# Tuning a nanobody against the toxin CcdB

CcdB is a bacterial toxin from a family known for poisoning DNA gyrase, and this one comes from Pseudomonadota. The binding site combines several short strands, the loops beside them and a stretch of helix. The binder is a 124-residue nanobody, numbered sequentially along its chain rather than by an antibody scheme.

Target sequence: MLRRSGAERRCARKHVYPNPSKTSKAHYPYLVNIQSPLLTDLATRLVIPLGKRSAFGGQAMQGVTPEIAFDGEELLLLTPQISSVSEKHLKNPAGSLAHLRDQIVGALDLAITGI

Starting nanobody: QVQLQESGGGLVQAGGSLRLSCAASEHTDSIVAVGWFRQAPGKEREFVAAIQFFLGRTYYADSVKGRFTISRDNAKRTQYLQMSSLKPEDTAVYYCAASEIGLGVSAEEDYDYWGQGTQVTVSS

Structure prediction before any mutation:
């Protein structure tokens, strides 16, 4: 089994976690971890919430909040709501958005630089 | 092990100002947001203001918007609540609270650590 070829995990694993916040998970069921693997020593992780389209569709901005499918749901990547969460609360990933890495990076570029 | 200590409470006349401070211990590398709550005698504790650390987003209860300002000095790990135009209705014990999640900020259950509170009394 060739797990962990130690040299090479991509920086953009994009693990998706259930939202640990009891008060917000009805609207944001998941968080996607965008933290670089080079920064795993930090106590916190940069996350972008995945919001239900029914709750956030009126806030959608082309390219910045792309619609994605995850676990049978249509969700929005709520890039402008990028936040920091303690890594202690990000357990048991529900999946990965690594296949959407370029789209996620593009959304971040638009949100930060406008290009 | 997170220790929160409020200070700056006291007696002030209506229309006056106070600045509350909340300092956290250096064991707080995992804290991502801080909030202030208050409890008047005979009432439930209510949300006042919060700040998320990453981008400095702030949130206020409607009853204090325009009068109170929350801020943070990251180097000192200290949060401040500047209270202006104080009213007798602002009389309460004010509590500092800290969150490791910080995605919801307005409910008590969003917070993991709490200070002991500081009394603010606004006289007419």
């Amino acid at each position: 089994m060739l797990r962990r070829s130690g040299a090479e995990r991509r920086c953009a694993r994009k693990h998706v976690y259930p939202n640990p916040s009891k008060t917000s998970k009805a609207h944001y069921p998941y968080l996607v971890n965008i933290q670089s693997p080079l920064l795993t020593d930090l106590a916190t992780r940069l996350v972008i919430p995945l919001g239900k389209r029914s709750a956030f569709g009126g806030q959608a901005m082309q390219g910045v909040t792309p619609e994605i499918a995850f676990d049978g749901e249509e969700l929005l990547l709520l890039t402008p709501q990028i936040s920091s969460v303690s890594e202690k609360h990000l357990k048991n990933p529900a999946g990965s958005l690594a296949h959407l890495r370029d789209q996620i990076v593009g959304a971040l570029d638009l949100a930060i630089t406008g290009i | 092990q997170v220790q929160l200590q409020e200070s700056g409470g006291g007696l002030v006349q209506a229309g006056g100002s106070l600045r509350l401070s909340c300092a956290a211990s250096e064991h707080t590398d995992s804290i991502v947001a801080v909030g202030w709550f208050r409890q008047a005698p005979g009432k439930e504790r209510e949300f006042v203001a919060a700040i998320q650390f990453f981008l400095g987003r702030t949130y206020y209860a409607d009853s204090v918007k325009g009068r109170f300002t929350i801020s943070r000095d990251n180097a000192k790990r200290t949060q401040y609540l500047q209270m202006s135009s104080l009213k007798p209705e602002d009389t309460a014990v004010y509590y500092c609270a800290a969150s490791e999640i910080g995605l919801g900020v307005s409910a008590e259950e969003d917070y993991d650590y709490w200070g002991q509170g500081t009394q603010v009394t606004v006289s007419s």

All structures and outcomes here are a model's predictions, plausible but never measured.

At the outset, the nanobody's CDR1 and CDR2 lie against target T44, L46 and the segment from P80 to V85. CDR3 spans the target's S86, its helical K88 and H89, and its loop from P20 to T23. Each mutant is built on the current lead and compared with it.

## A107G

Introducing A107G into the binder raises its predicted affinity for the target. This CDR3 residue only grazes target T23, as alanine or as glycine, but the backbone of nearby G104 gains a hydrogen bond to T23. Glycine's conformational freedom probably lets the loop settle into that bond. The mutant becomes the current lead.

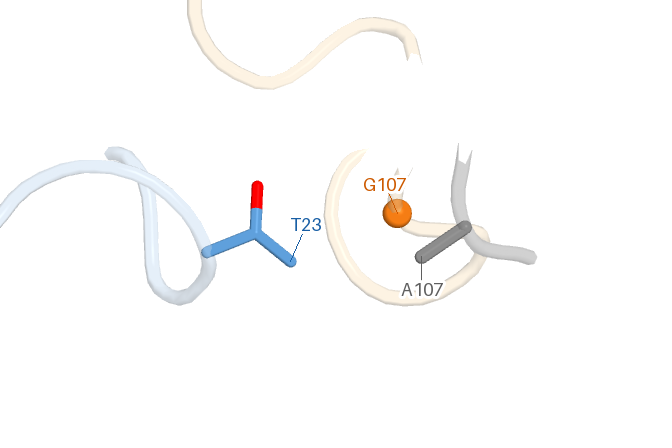
A107G beside target T23, with the old side chain in gray, the new one in orange and target residues in blue. The close-ups each come from a single predicted structure, whose polar contacts are dashed; the text counts only contacts that most of the models share.

## D29N/V32I/L103F

With D29N/V32I/L103F, affinity will probably fall sharply. In CDR1, residue 29 remains peripheral, while I32 keeps target S84 and V85 but loses T44. In CDR3, F103 keeps target L31 and trades V85 for P49 and S83. The larger side chains may fit poorly against the strands, though their effects cannot be separated. The lead stands.

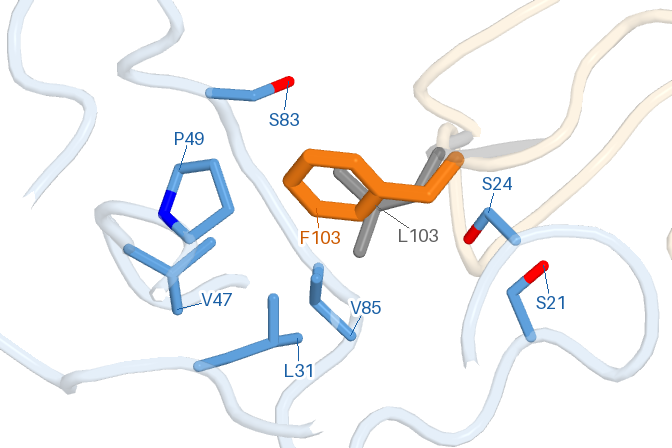
L103F among target residues including L31, P49, S83 and V85.

## V32S

Once V32S is introduced, the nanobody is predicted to bind far more weakly. Valine nestles against target T44, S84 and V85, whereas serine offers only a hydrogen bond to S84. That bond apparently cannot replace a snug nonpolar fit, and valine stays.

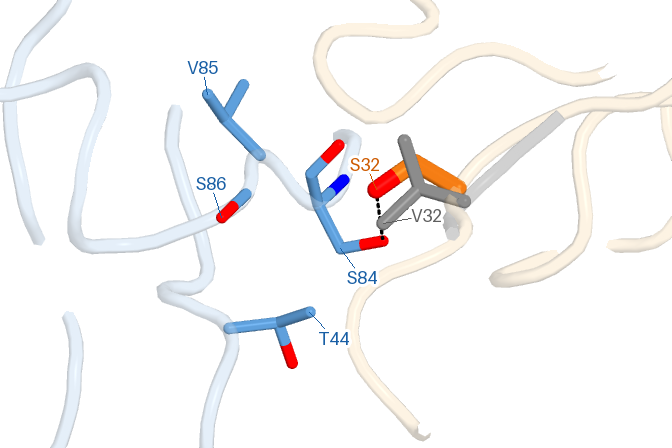
V32S next to target T44, S84, V85 and S86.

## V32F/E109Q/D110S

The V32F/E109Q/D110S mutant is modelled as a much worse binder than the current lead. It cannot be placed reliably, so only the old contacts can guide us. Phenylalanine may crowd valine's spot, and serine may fall short of the hydrogen bonds D110 makes to target S21, K22 and T23. E109 only skims that loop. All three mutations are dropped.

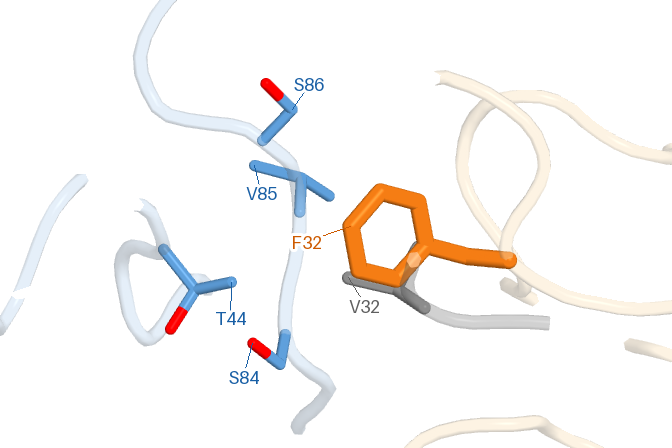
V32F with target T44, S84, V85 and S86.

## E100D/S106L/D110E

Incorporating E100D/S106L/D110E is expected to boost affinity. The shorter D100 keeps the backbone pairing with target S86, the salt bridge to K88 and the hydrogen bond to H89, and now also rests against S86 and H89. The longer E110 still bonds to target S21 and reaches the backbone of T23 as well as K22. Residue 106 has no lasting contact either way.

Elsewhere, binder L103 loses target V85, while the G102 backbone gains hydrogen bonds to S83 and S84. CDR3 seems better seated, although no single mutation can take the credit. All three go forward in the new lead.

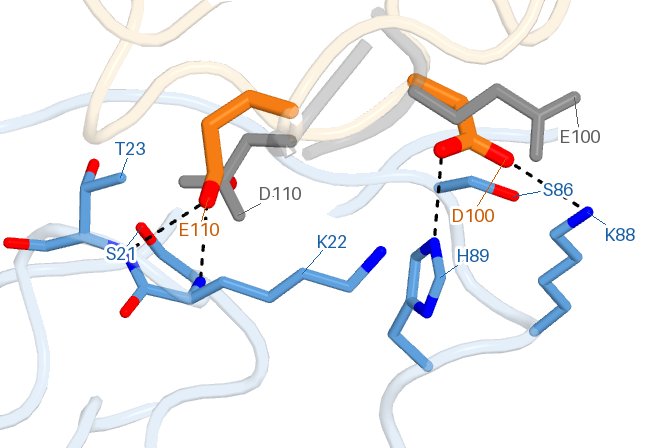
D110E and E100D with target S21, K22, T23, S86, K88 and H89.

## I101P

Introducing I101P greatly lowers predicted affinity and leaves no trustworthy pose. The CDR3 isoleucine fits against target P20, S21 and H89. Proline probably loses that fit and may distort the backbone between D100 and G102, both of which pair with the target strand. Isoleucine is retained.

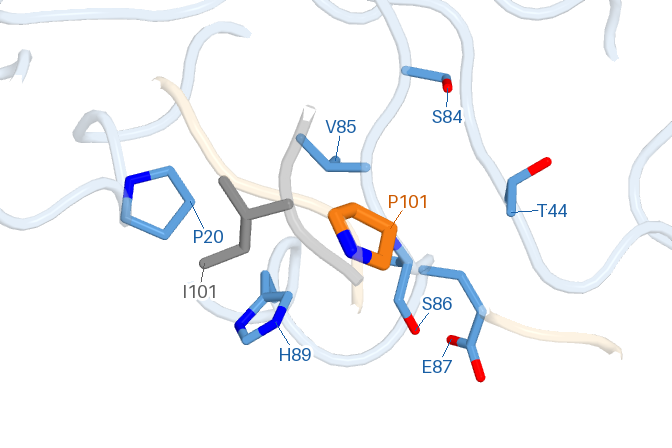
I101P, laid onto the earlier design's pose, near target P20, S84, V85, S86 and H89.

## S30R/I101V/E110A

In the event of S30R/I101V/E110A, affinity will probably drop steeply. The binding geometry becomes uncertain, so the cause is conjecture. Alanine removes the carboxylate that holds the target's S21–T23 loop, valine trims the side chain facing P20 and H89, and arginine adds bulk where CDR1 only brushed A43, T44 and S86. The lead is unchanged.

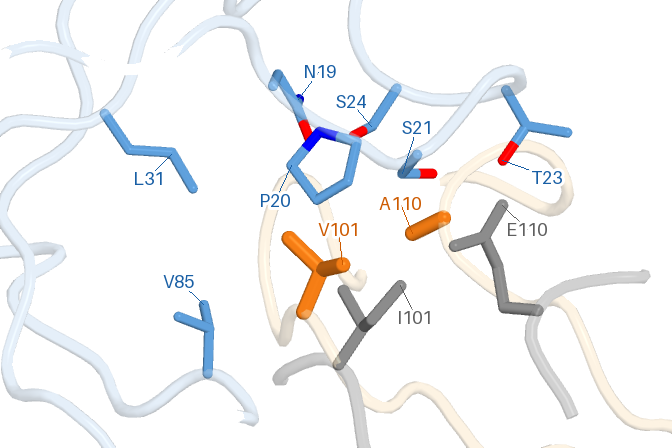
I101V and E110A with target residues including P20, S21, T23 and V85.

## G107P

Once G107P is introduced, the nanobody becomes a weaker binder in the model. Proline itself sits closer against target T23, and binder F54 and L103 pick up S83 and V85, respectively. However, the G104 hydrogen bond to T23 disappears, I101 loses S21 and E109 loses its hold on T23. Alanine also lacked the G104 bond, which suggests that the loop needs glycine's flexibility here. Glycine stays.

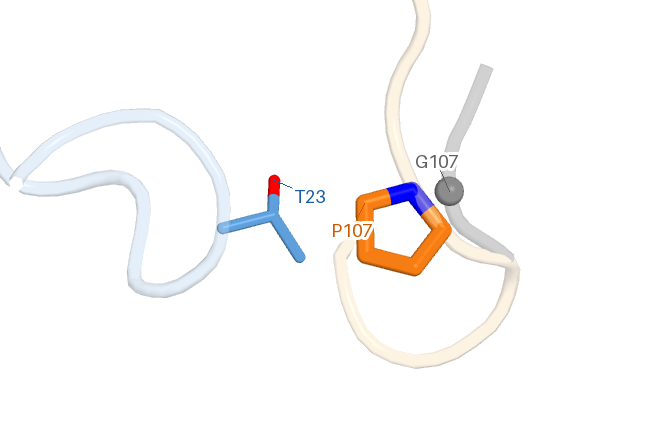
G107P beside target T23.

## F54L/G102H/L103R

The F54L/G102H/L103R mutant is predicted to bind far worse than the current lead, and has no dependable pose. Histidine adds bulk where the glycine backbone meets target S83 and S84, and arginine brings a charge to nonpolar L31. Leucine shrinks the CDR2 side chain lying on target L46 and I82. The blame cannot be apportioned, and the mutant is set aside.

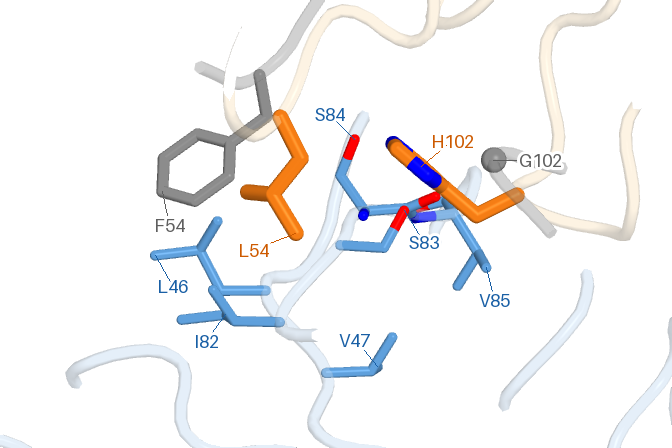
F54L and G102H, laid onto the earlier design's pose, with target L46, I82, S83, S84 and V85.

## L55G/D100E/I101L

Incorporating L55G/D100E/I101L is expected to reduce affinity greatly. Glycine gives up a faint CDR2 contact with target I82. E100 keeps the K88 salt bridge but loses H89, while L101 keeps isoleucine's partners and adds V85. The G102 backbone bonds to target S83 and S84 vanish, hinting that these conservative swaps unseat CDR3. None is kept.

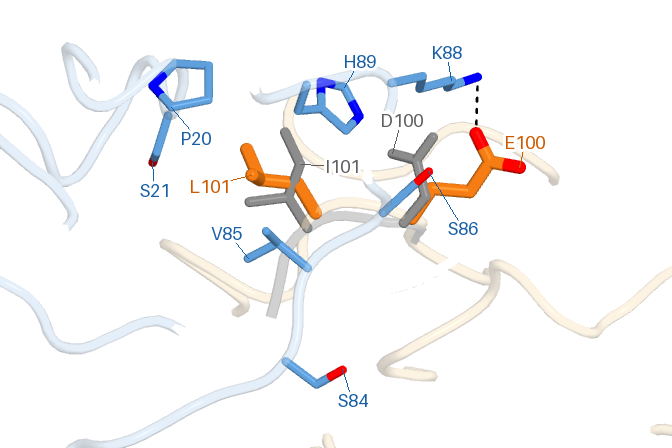
I101L and D100E with target residues including P20, S21, S86, K88 and H89.

## R57L/E109D/Y113S

Introducing R57L/E109D/Y113S sharply lowers computed affinity. In CDR2, R57 donates hydrogen bonds to the backbone of target P80 and I82, which leucine cannot do. The shorter D109 draws back from target K22 and T23, and residue 113 stays off the interface. New contacts from binder Q52 and L103 to S83 evidently do not compensate. Losing arginine is a plausible cause, though it is not tested alone. The lead holds.

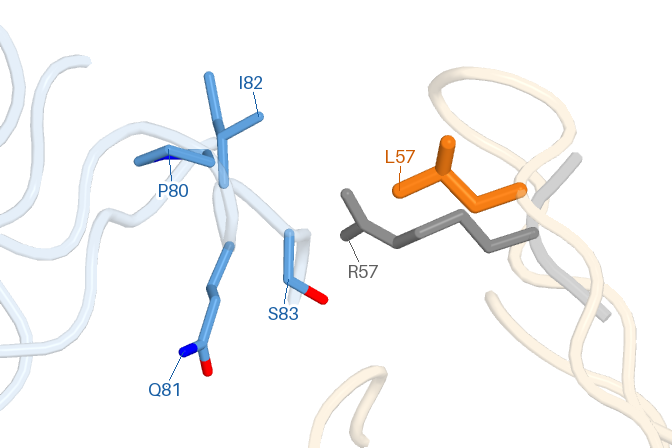
R57L facing target P80, Q81, I82 and S83.

## V32N/D100Y/E110H

With V32N/D100Y/E110H, affinity will probably decrease a great deal. The pose shifts. N32 bonds to the target's S84 backbone but leaves T44, Y100 abandons S86 and K88 for P20 and S21, and H110 moves to S24, H27 and Y28. Binder R57 also loses its bond to I82. The new contacts seem a poor exchange for those of the carboxylates, and the mutant is dropped.

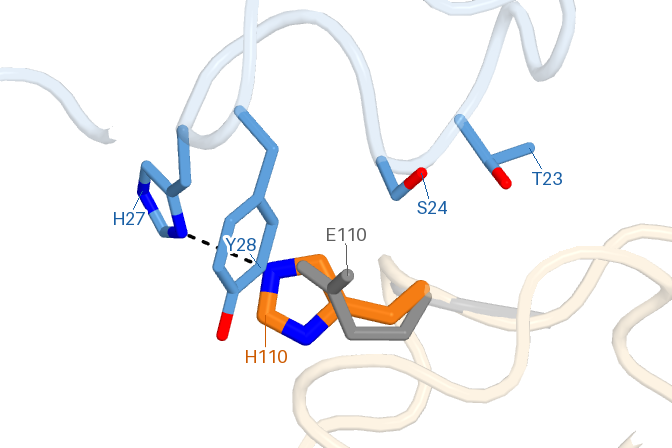
E110H with target T23, S24, H27 and Y28, the old binder laid onto the new pose.

## L55I/E110S/Y113Q

Once L55I/E110S/Y113Q is introduced, predicted binding becomes much weaker, and the model cannot settle on a pose. L55 and Y113 contribute little direct contact, so suspicion falls on the loss of E110's hydrogen bonds to the target's S21–T23 loop. Every mutant lacking an acid at 110 has fared badly, although each carries other mutations. The lead is retained.

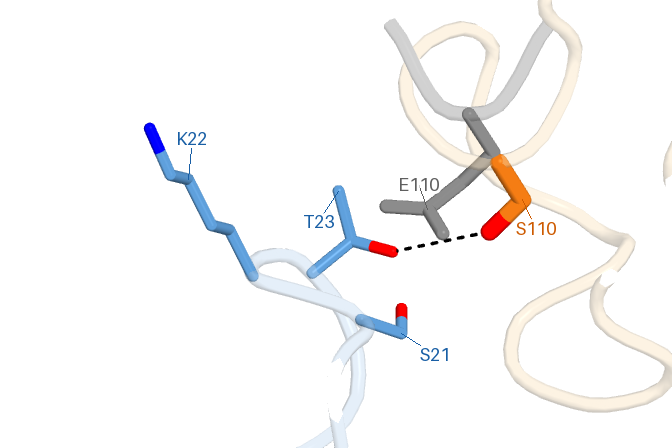
E110S beside target S21, K22 and T23.

## D100Q

The D100Q mutant is modelled as a far worse binder than the current lead. Glutamine preserves the backbone pairing with target S86 and the hydrogen bond to H89, but loses the K88 salt bridge, and binder G102 loses its bond to S83. As a lone mutation, it argues that charge matters here, perhaps along with length. Aspartate stays.

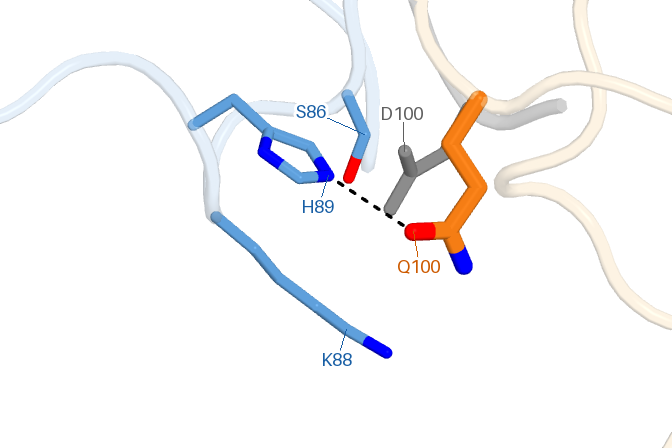
D100Q with target S86, K88 and H89.

## R57K/D100G/G104L

Incorporating R57K/D100G/G104L is expected to cut affinity severely, and no reliable complex emerges. G100 has no side chain for target K88 or H89, and lysine may not span the P80 and I82 carbonyls as arginine does. Leucine could also disturb the backbone bond from residue 104 to target T23. The lead remains.

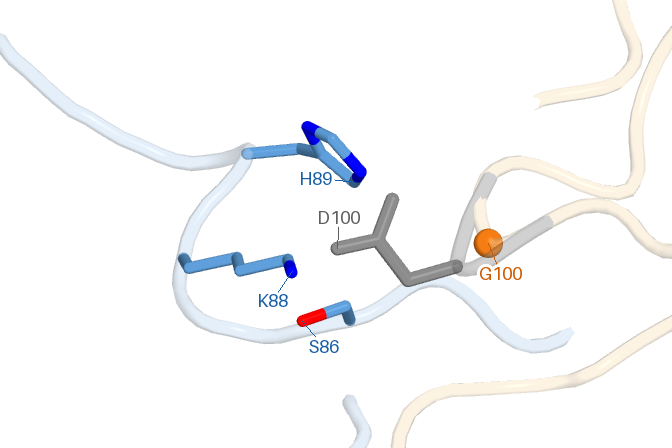
D100G with target S86, K88 and H89.

## V34A/Q52E/F54L

Introducing V34A/Q52E/F54L raises predicted affinity. L54 keeps target L46 and I82 and adds S83 and S84. Binder L103 also reaches S83, although G102 loses its bond there. Neither A34 in CDR1 nor E52 in CDR2 makes a lasting target contact, so any effect of theirs is probably indirect.

Leucine may fit the strand better than a flat ring, but it is not tested alone. Its presence here does suggest that G102H or L103R drove the earlier loss. This mutant becomes the current lead.

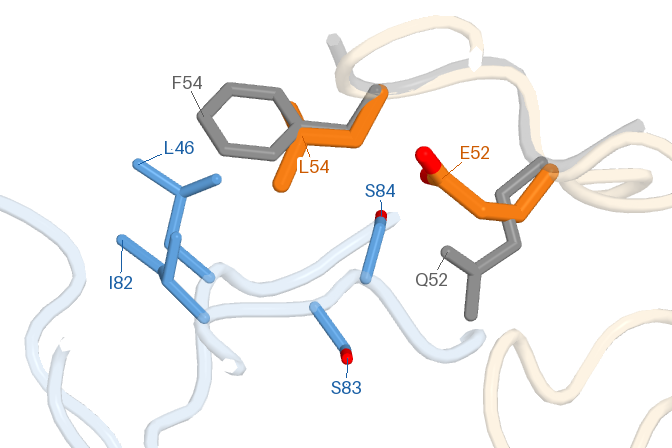
F54L and Q52E with target L46, I82, S83 and S84.

## Y113L

In the event of Y113L, affinity will probably stay about the same. This CDR3 tyrosine only brushes target K88, and leucine makes no persistent contact, so little seems to be at stake. The lead keeps tyrosine.

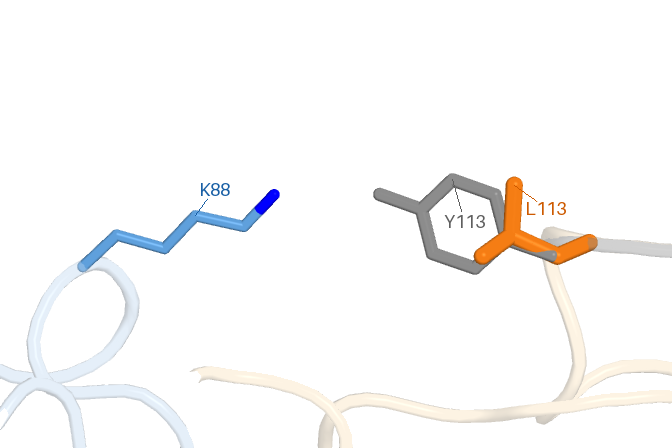
Y113L near target K88.

## What CcdB wants from a binder

The best design carries V34A/Q52E/F54L/E100D/S106L/A107G/D110E. It is predicted to bind far better than the starting nanobody, and its interface is modelled with confidence.

Final nanobody: QVQLQESGGGLVQAGGSLRLSCAASEHTDSIVAAGWFRQAPGKEREFVAAIEFLLGRTYYADSVKGRFTISRDNAKRTQYLQMSSLKPEDTAVYYCAASDIGLGVLGEEEYDYWGQGTQVTVSS

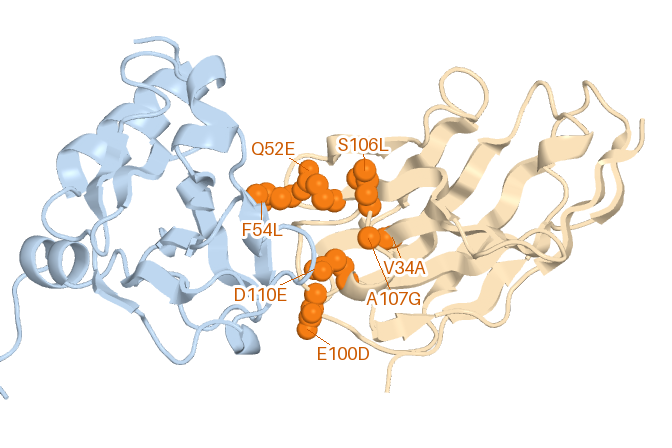
The final complex, with the target in pale blue, the binder in pale orange and side chains that differ from the start as orange spheres.

The predictions favor an acid on each side of CDR3: a short one, D100, for target K88 and H89, and a longer one, E110, for the S21–T23 loop, with E109 alongside. Between them, they favor I101 against target P20, S21 and H89, and L103 against L31 and S83. Glycines at 102 and 104 offer backbone hydrogen bonds to target S84 and T23, and another at 107 appears to give the loop the freedom it needs.

In CDR1 and CDR2, the predictions favor modest aliphatic side chains, V32 against target T44 and S84, and L54 against L46 and I82–S84. R57 supplies hydrogen bonds to target S83 and the backbone of P80 and I82. Position 113 appears more forgiving.

The clearest things to avoid, each tested alone, are serine at 32, neutral glutamine at 100, and proline at 101 or 107. With less certainty, since these mutations came in combination, the predictions also disfavor replacing R57, removing the acid at 110, and adding bulk at 32 or from 102 to 104.